Designing a minibinder against a DUF4242 domain-containing protein

The target is a DUF4242 domain-containing protein from an unclassified Dyadobacter.

Target sequence (possibly one domain of the protein): MKHFILNAALDGAGIQENYNGEFLNPDELLLCQKIVEDLKMWISRYQKEICNEDIDYLMVCDNEREGICIARKLKNELQHVRIEYLSDILMIEIY

Starting binder: NRMSKEELQEFLEEAIEEAKELKKKIKELDGPEGEFLKNRFNKFKKNFKEILEKAEESGDVDSEKAKKAIEFLSQ

Computed backbone of the complex, before any changes:
């Protein structure tokens, strides 16, 4: 069973295979274009907003919820995979 | 999409319950994967505690539940 991590941390954001794997190119995953676009946009936004020193805690929570939503879309589209959402703020298994 | 106060309360409670289960699993892991997860769990504890403190101070969540969660994260 493949294990993907949607990693949302200050030192990098993206999707990777296994805890120590390199970040994958979303275009190389067999995903529909809408999900690839959503994933790329979320990665870019997360990096910009988490570096914002005056970020409101409510916006942080909204961003985390969106990340979980993206991870659920990945789980629904990829067959027979384990997916975790790991951020500097949350650690959640996606079932 | 901004969370309502009710949604925020549920979100934070679910995150704490997931963290309790993960803490149990991490105790049984050895090697590099266990070490990776322990380090991320320590980051989670610090950062999520700050979120809970801000939410409690702002009156956006149940104060008693927030304080219990903060106590768990301080262990």
């Amino acid at each position: 069973m493949k294990h993907f991590i949607l990693n949302a941390a200050l030192d990098g954001a993206g999707i990777q295979e296994n805890y120590n794997g390199e970040f994958l190119n979303p275009d190389e995953l067999l995903l529909c274009q809408k999900i690839v676009e959503d994933l790329k946009m979320w990665i870019s936004r997360y990096q910009k907003e988490i570096c914002n020193e005056d970020i409101d805690y409510l916006m942080v929570c909204d961003n985390e919820r969106e990340g979980i939503c993206i991870a659920r879309k990945l789980k629904n589209e990829l067959q027979h995979v384990r997916i975790e959402y790991l951020s500097d703020i949350l650690m959640i298994e996606i079932y | 999409n901004r969370m309502s106060k009710e949604e925020l309360q549920e979100f934070l409670e679910e995150a704490i319950e997931e963290a309790k289960e993960l803490k149990k699993k991490i105790k049984e892991l050895d090697g590099p994967e266990g070490e990776f997860l322990k380090n991320r769990f320590n980051k989670f504890k610090k950062n999520f505690k700050e979120i809970l403190e801000k939410a409690e101070e702002s009156g956006d969540v149940d104060s008693e539940k927030a304080k219990k969660a903060i106590e768990f994260l301080s262990q």

The structures here are computed, not measured, so read every effect on binding as a prediction.

1. The first mutant makes E7D/F41I/K43N in the parent, meaning the best design so far. Binder E7, in helix 1, forms a salt bridge with target R65. In helix 2, F41 grazes target M91 and K43 has no steady partner. Does this mutant hold on to the target more tightly?

Prediction: Seemingly not; its grip loosens. Binder D7 and I41 make no lasting contact, N43 only brushes target D88, and binder R40 and F44 lose target M91. That lost packing may matter, but no single substitution can be blamed. The starting design remains the parent.

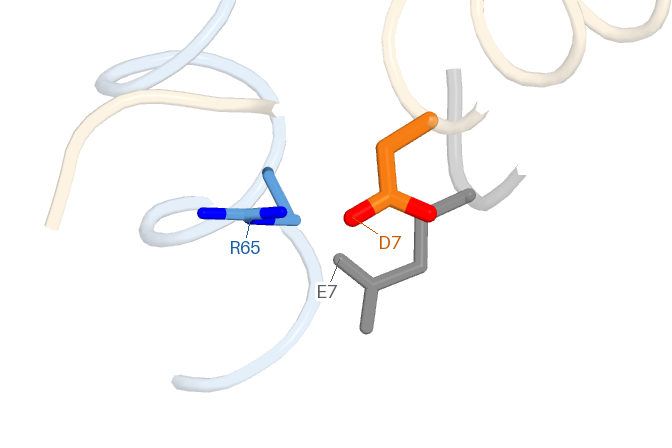
E7D beside target R65, with the old side chain gray, the new one orange and target residues blue. In every panel, a dashed line is a polar contact in that particular model; only those that persist from model to model count as bonds in the text.

2. E7K reverses the charge of the binder glutamate that pairs with target R65. What is the verdict: tighter, looser, or the same binding?

Prediction: Looser. The salt bridge disappears and K7 finds no steady partner. A positive side chain is probably unwelcome beside the target's arginine, and the substitution is dropped.

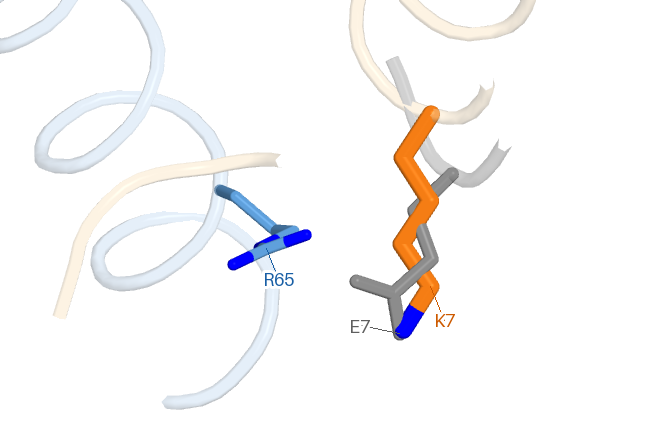
E7K shown with target R65.

3. F36Y adds a hydroxyl to a ring in binder helix 2 that rests against target Y19 and L86. After F36Y, how well does this binder bind?

Prediction: Probably better than before, and the mutant becomes the parent. Y36 keeps target Y19 but not L86, while binder R2 gains contact with target L58. The more polar ring may suit a partly exposed position, though the contacts do not clearly explain the gain.

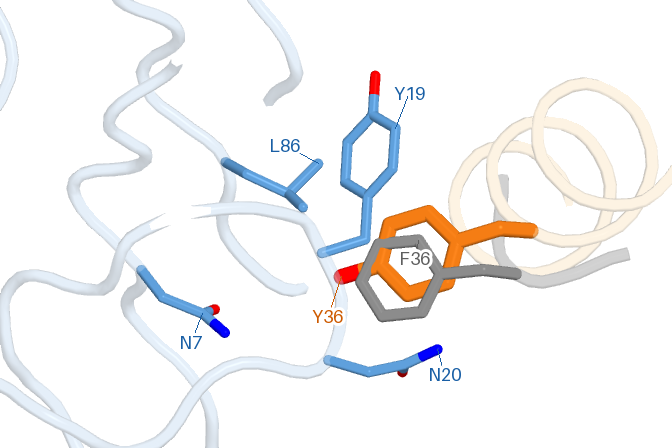
F36Y among target N7, Y19, N20 and L86.

4. R40L replaces a helix 2 arginine that hydrogen-bonds to target N7 and the S87 backbone and lies against target L86 and M91. Does the R40L mutant grip the target more tightly?

Prediction: Seemingly not; its grip loosens greatly, so R40 stays. L40 retains only target L86. Leucine is shorter and its side chain cannot form hydrogen bonds, which suggests that this site needs arginine's reach and branched polar tip.

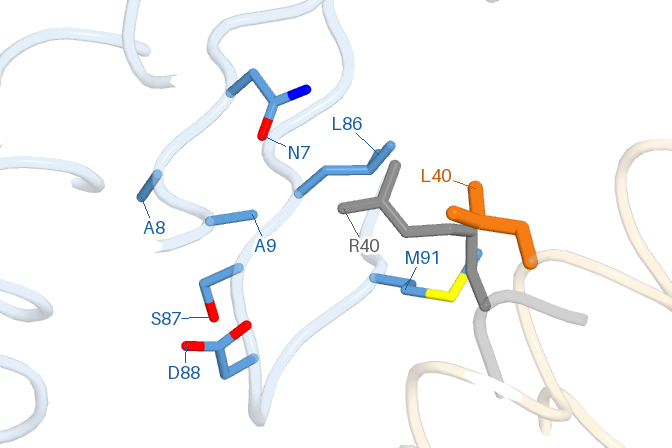
R40L with target residues including N7, L86, S87 and M91.

5. R2K/E33N/Y36I alters two regions. Binder R2, in the opening loop, touches target L58 and forms a salt bridge with target D62, while E33 and Y36 in helix 2 both meet target Y19. Is binding tighter, looser, or the same?

Prediction: Looser, and the parent stands. K2 merely skims target D62 and R65. Binder N33 and I36 still reach target Y19, and I36 adds target N20. The weakened loop contacts are a plausible cause, but the substitutions are not separated.

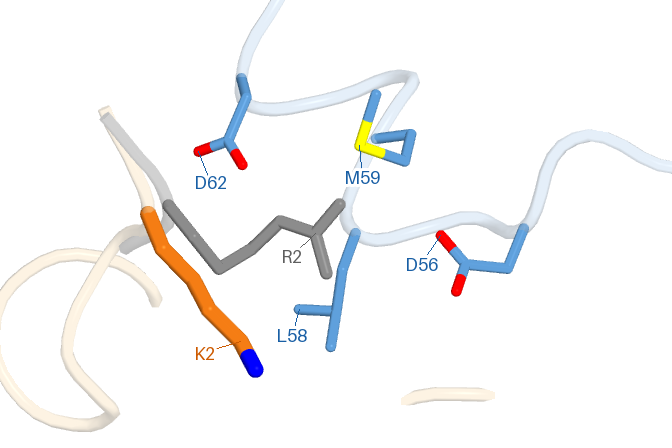
R2K near target D56, L58, M59 and D62.

6. E7D, now alone, shortens the binder side chain that bridges to target R65 while keeping its charge. How well does this mutant bind?

Prediction: Probably about as well as before, so the parent keeps E7. D7 makes only glancing contact with target R65, and binder K43 gains a salt bridge with target D11. A nearby negative charge may be enough at position 7. This points toward F41I or K43N in mutant 1, although that mutant had a different parent.

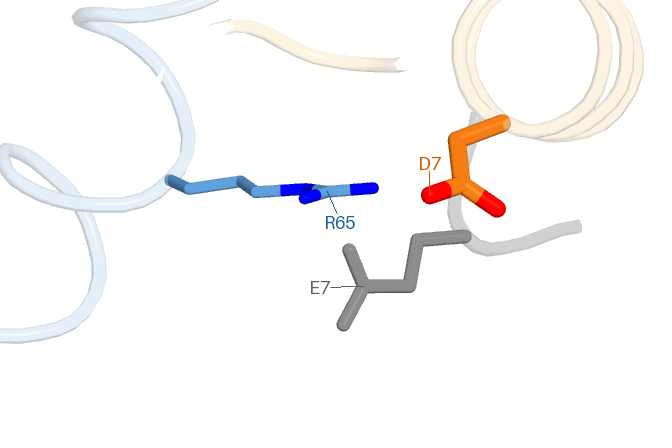
E7D next to target R65.

7. L8F/L22M/A55K changes three nonpolar binder residues. In helix 1, L8 sits against target Y57, L58 and C61, and L22 against target M91. In helix 2, A55 meets target Y57. Does this mutant hold on more tightly?

Prediction: Seemingly not; its grip is far looser, and it is discarded. F8 hardly reaches target C61, M22 keeps target M91, and K55 lies against target L58. Binder F11 also loses target C61 and R65. Larger side chains may disturb the fit along this target helix.

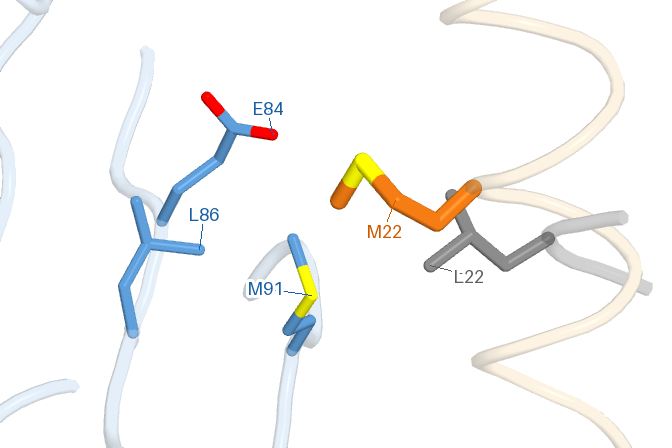
L22M with target E84, L86 and M91.

8. L8F alone puts an aromatic ring where the binder's leucine meets target Y57, L58 and C61. Give a verdict: tighter, looser, or the same?

Prediction: Looser, so L8 stays. F8 touches the same residues, but the backbone hydrogen bonds from binder N1 and M3 to target R65 and D62 are lost. The ring's bulk may displace the opening loop. Mutant 7 falls further, so its other substitutions probably add to the harm.

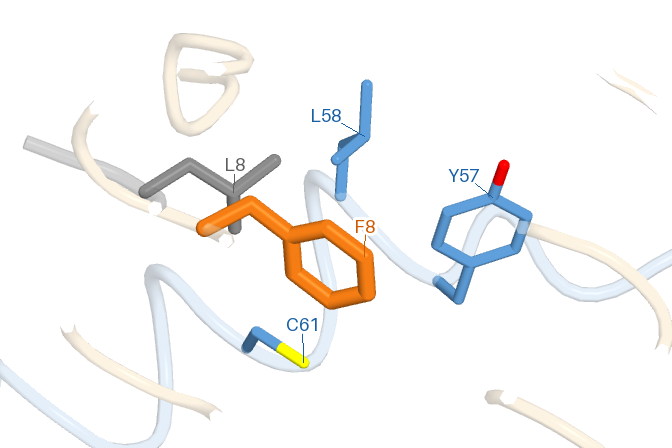
L8F against target Y57, L58 and C61.

9. R2L/Y36I/R40K replaces binder R2, which engages target L58 and D62; Y36, which leans on target Y19; and R40, which contacts target N7, L86, S87 and M91. How well does the binder bind afterward?

Prediction: Probably far less well, and none is kept. L2 just brushes target D62 and R65, I36 meets target Y19 and N20, and K40 holds only target L86. Lysine keeps the charge without the hydrogen bonds, which fits a need for arginine at 40, though the other substitutions may share the blame.

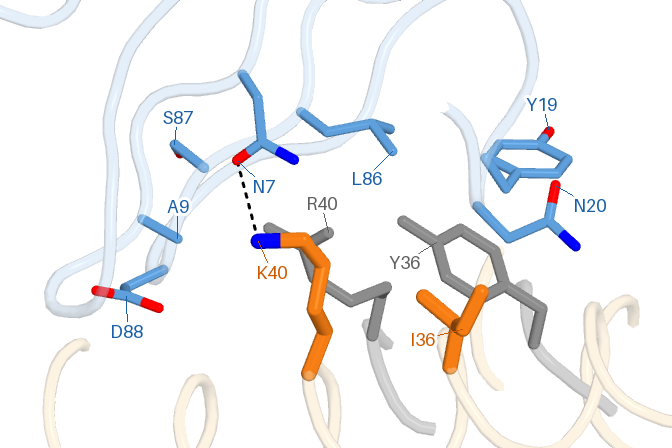
R40K and Y36I with target residues including N7, Y19, N20, L86 and S87.

10. E7Y swaps the binder's acidic partner of target R65 for a neutral aromatic residue. Does the E7Y mutant hold the target more tightly?

Prediction: Seemingly not; its grip loosens, and the parent is unchanged. Y7 lies against target R65 but cannot form a salt bridge. With aspartate tolerated and both lysine and tyrosine unfavorable, negative charge appears to matter more here than contact alone.

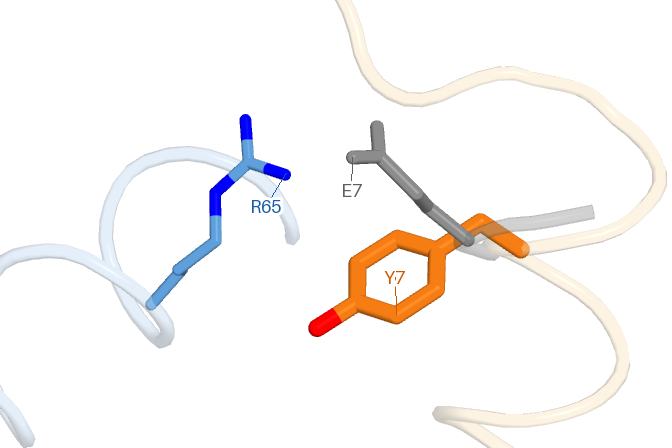
E7Y alongside target R65.

11. F44M puts a flexible side chain in place of a helix 2 ring that contacts I89 and L90 in a target loop. Tighter, looser, or the same binding?

Prediction: Tighter, and F44M joins F36Y in the parent. M44 spans target D88, I89, L90 and M91. In helix 1, F11 gains target I89, while A15 and E18 gain target L90. Methionine probably follows the loop's contour better than a rigid ring, letting both helices settle against it.

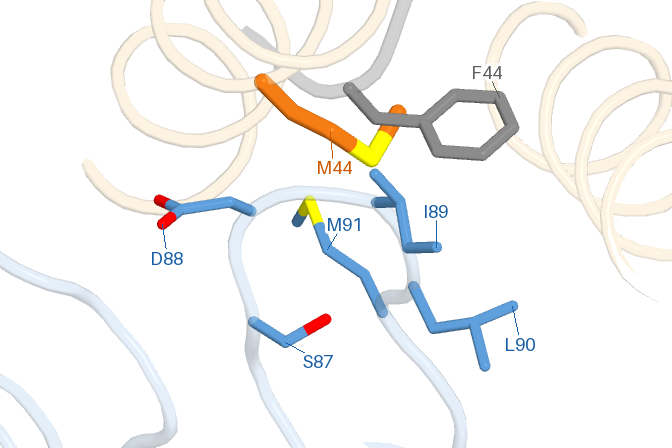
F44M beside target S87, D88, I89, L90 and M91.

12. F11A/A15S/L37I acts on both binder helices. F11 contacts target E64, I89 and L90, A15 touches target L90, and L37 rests on target Y19 and M91. After these substitutions, how well does the binder bind?

Prediction: Probably far less well, so the parent stands. The mutant cannot be placed reliably on the target, leaving its contacts unknown. Removing the large F11 ring could hollow out the nonpolar interface, but its effect is not isolated here.

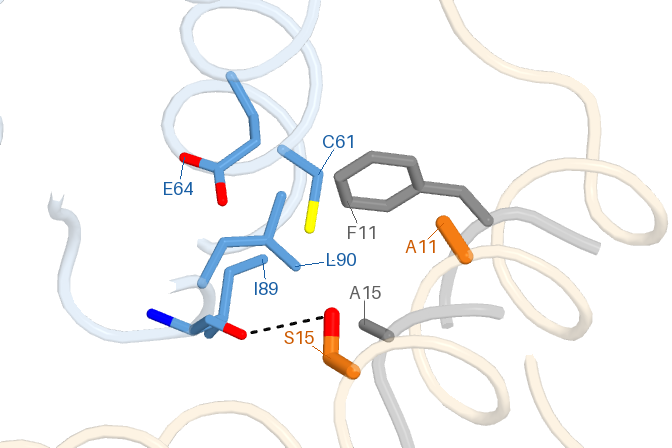
F11A and A15S with target C61, E64, I89 and L90.

13. N47Q lengthens a helix 2 residue that touches and hydrogen-bonds to target D88. Does this mutant hold on more firmly?

Prediction: Seemingly not; its grip stays similar, and N47 is retained. Q47 still touches target D88 but loses the hydrogen bond. At target Y57, binder D60 replaces E50 as a hydrogen-bond partner and A55 gains contact. These shifts may offset the loss, or the original bond may contribute little.

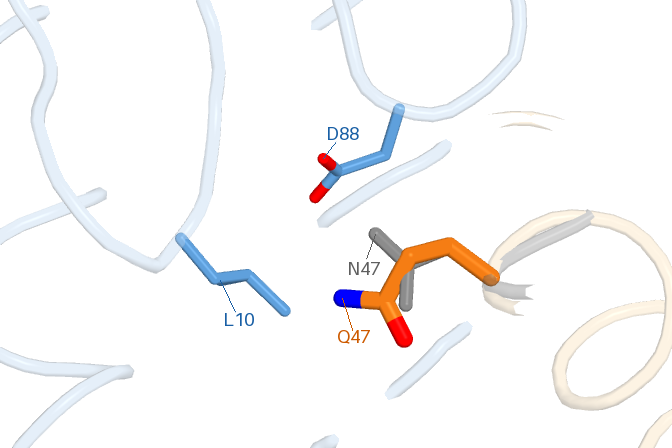
N47Q near target L10 and D88.

14. N1W places a bulky ring on the binder's first residue, whose backbone hydrogen-bonds to target R65. What is the verdict: tighter, looser, or the same?

Prediction: Looser, so N1 stays. The hydrogen bond is gone, and W1 only grazes target D62 and R65. Tryptophan apparently finds no pocket and may pull the chain end out of position.

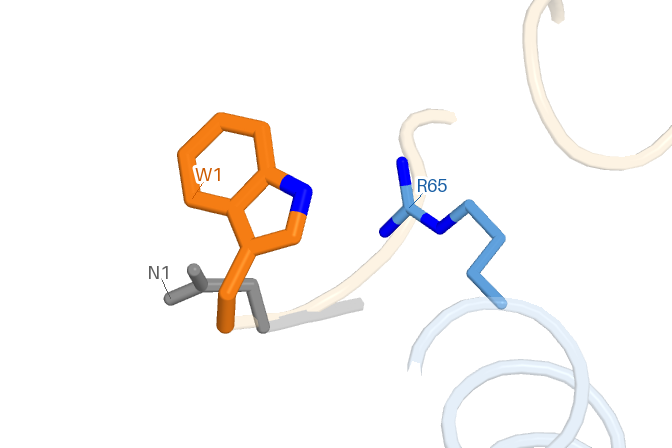
N1W shown with target R65.

15. S4N/K43R/F48Q alters the opening loop and helix 2. Binder S4 has no steady target contact, K43 forms a salt bridge with target D11, and F48 lies against target I89. How well does this mutant bind?

Prediction: Probably better than before, and all three enter the parent. N4 still lacks a partner. R43 lies along target D88 and forms a salt bridge with it, while Q48 keeps contact with target I89 and hydrogen-bonds to its backbone. Loops often leave backbone groups available for bonding, and these polar links may explain the gain, though no substitution can be credited alone.

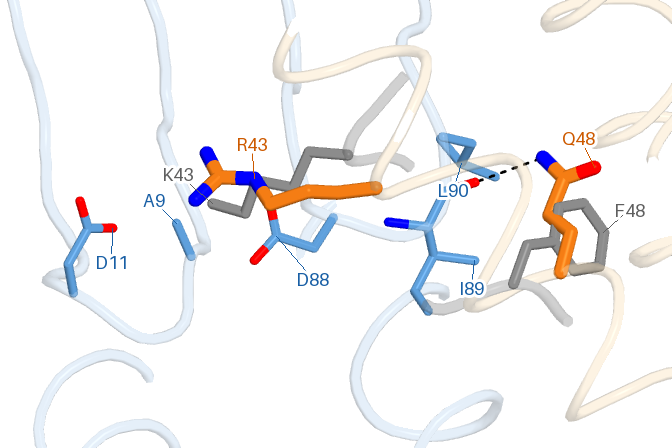
K43R and F48Q with target A9, D11, D88, I89 and L90.

16. R2N/E7I/L12F removes two charges and enlarges a leucine. Binder R2 touches target L58 and pairs with target D62, E7 pairs with target R65, and L12 skims target C61. Does this mutant hold on more tightly?

Prediction: Seemingly not; its grip loosens sharply, and it is dropped. N2 and F12 make no lasting contact, and I7 only brushes target C61 and R65. Binder N1 and M3 also lose their backbone hydrogen bonds to the target. Losing the charge pairs together may unfasten the opening loop.

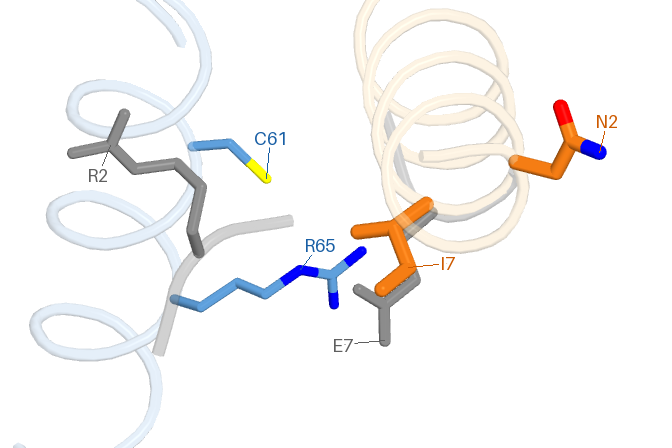
R2N and E7I near target C61 and R65, with the old binder laid onto the new pose.

17. R2Q/N47D/K54E makes the binder more negative. R2 engages target L58 and D62, N47 touches target I89 and hydrogen-bonds to the target D88 backbone, and K54 in helix 2 rests on target Y57. Is binding tighter, looser, or the same?

Prediction: Much looser, and the parent stands. No dependable bound arrangement emerges, so contacts cannot explain the result. Repulsion from acidic target residues such as D62 and D88 is one possibility.

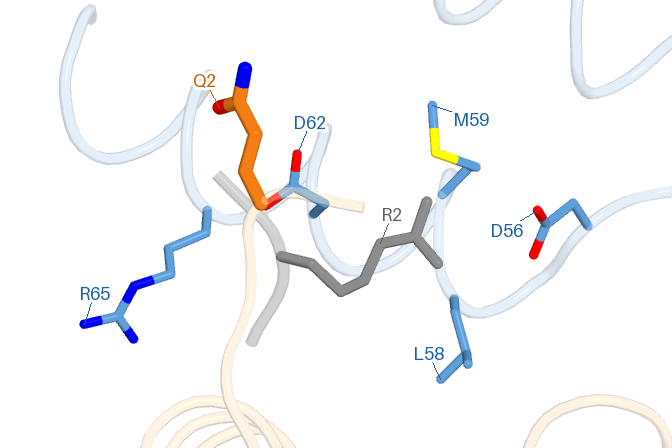
R2Q with target D56, L58, M59, D62 and R65.

18. F11N puts a small polar amide in place of the helix 1 ring that contacts target C61, E64 and L90. After F11N, how well does this binder bind?

Prediction: Probably far less well, so F11 stays. N11 has no steady partner, and binder I51 loses target C61. The ring likely fills the space between the target's helix and its L90 loop, which would also fit the result of mutant 12.

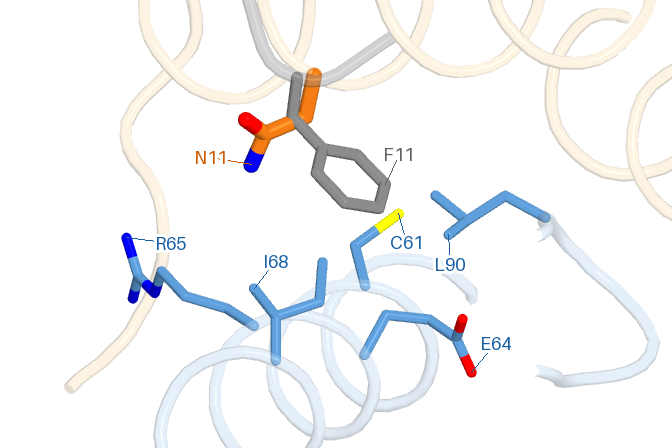
F11N among target C61, E64, R65, I68 and L90.

19. M3E/F11N/A55H combines that substitution with two others. Binder M3 lies against target C61, D62 and R65, with a backbone hydrogen bond to D62. F11 meets target C61, E64 and L90, and A55 meets target Y57. Does this mutant hold on more tightly?

Prediction: Seemingly not; its grip is much looser, and it is discarded. E3 loses steady contact, N11 keeps only target C61, and H55 stays on target Y57. Binder R2 loses its salt bridge, and E7 comes near the like-charged target D62. F11N alone is very costly, so it may account for much of this.

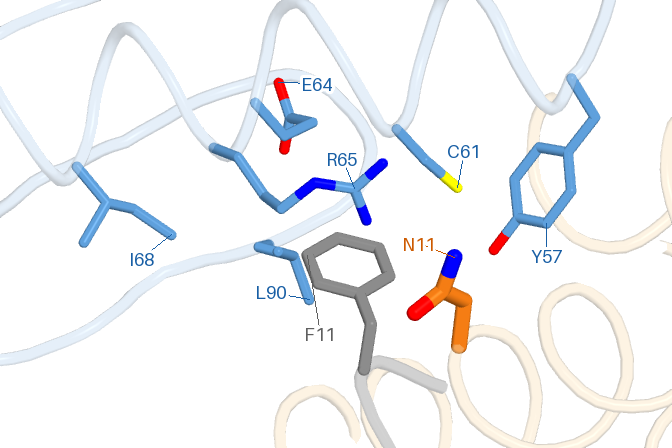
F11N with target residues including Y57, C61, E64 and L90.

The best design overall is mutant 15, which carries S4N/F36Y/K43R/F44M/F48Q relative to the start. It is predicted to bind far better than the starting design, and its interface is modeled with confidence.

Final binder: NRMNKEELQEFLEEAIEEAKELKKKIKELDGPEGEYLKNRFNRMKKNQKEILEKAEESGDVDSEKAKKAIEFLSQ

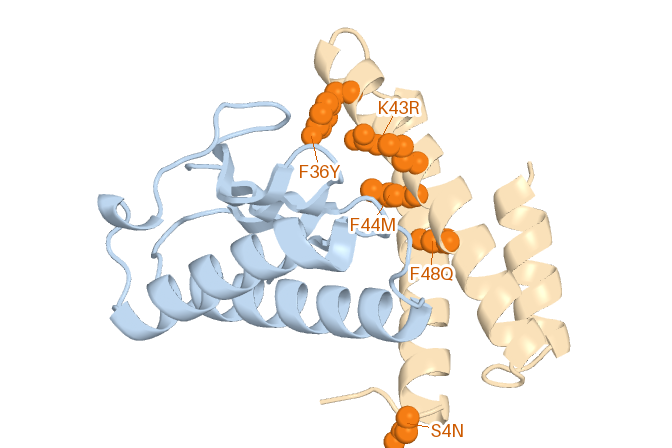
The whole final complex, with the target pale blue, the binder pale orange and side chains that differ from the start as orange spheres.

The predictions favor a binder that surrounds target D88 to M91 while holding the helix from target Y57 to R65. The clearest needs are binder F11, a large nonpolar side chain between those surfaces, and R40, whose long polar side chain reaches target N7 and S87. Flexible methionine is preferred to phenylalanine at 44, as are tyrosine at 36 and leucine at 8.

Around that core, the predictions favor an acidic residue at binder position 7, facing target R65. They also support binder R2 facing target D62, R43 facing target D88 and Q48 at the target I89 backbone, although that evidence comes only from combined substitutions. They argue against shrinking F11, replacing R40, placing bulky rings at 1 or 8, removing the negative charge at 7 and, less certainly, adding negative charge near the target's acidic residues.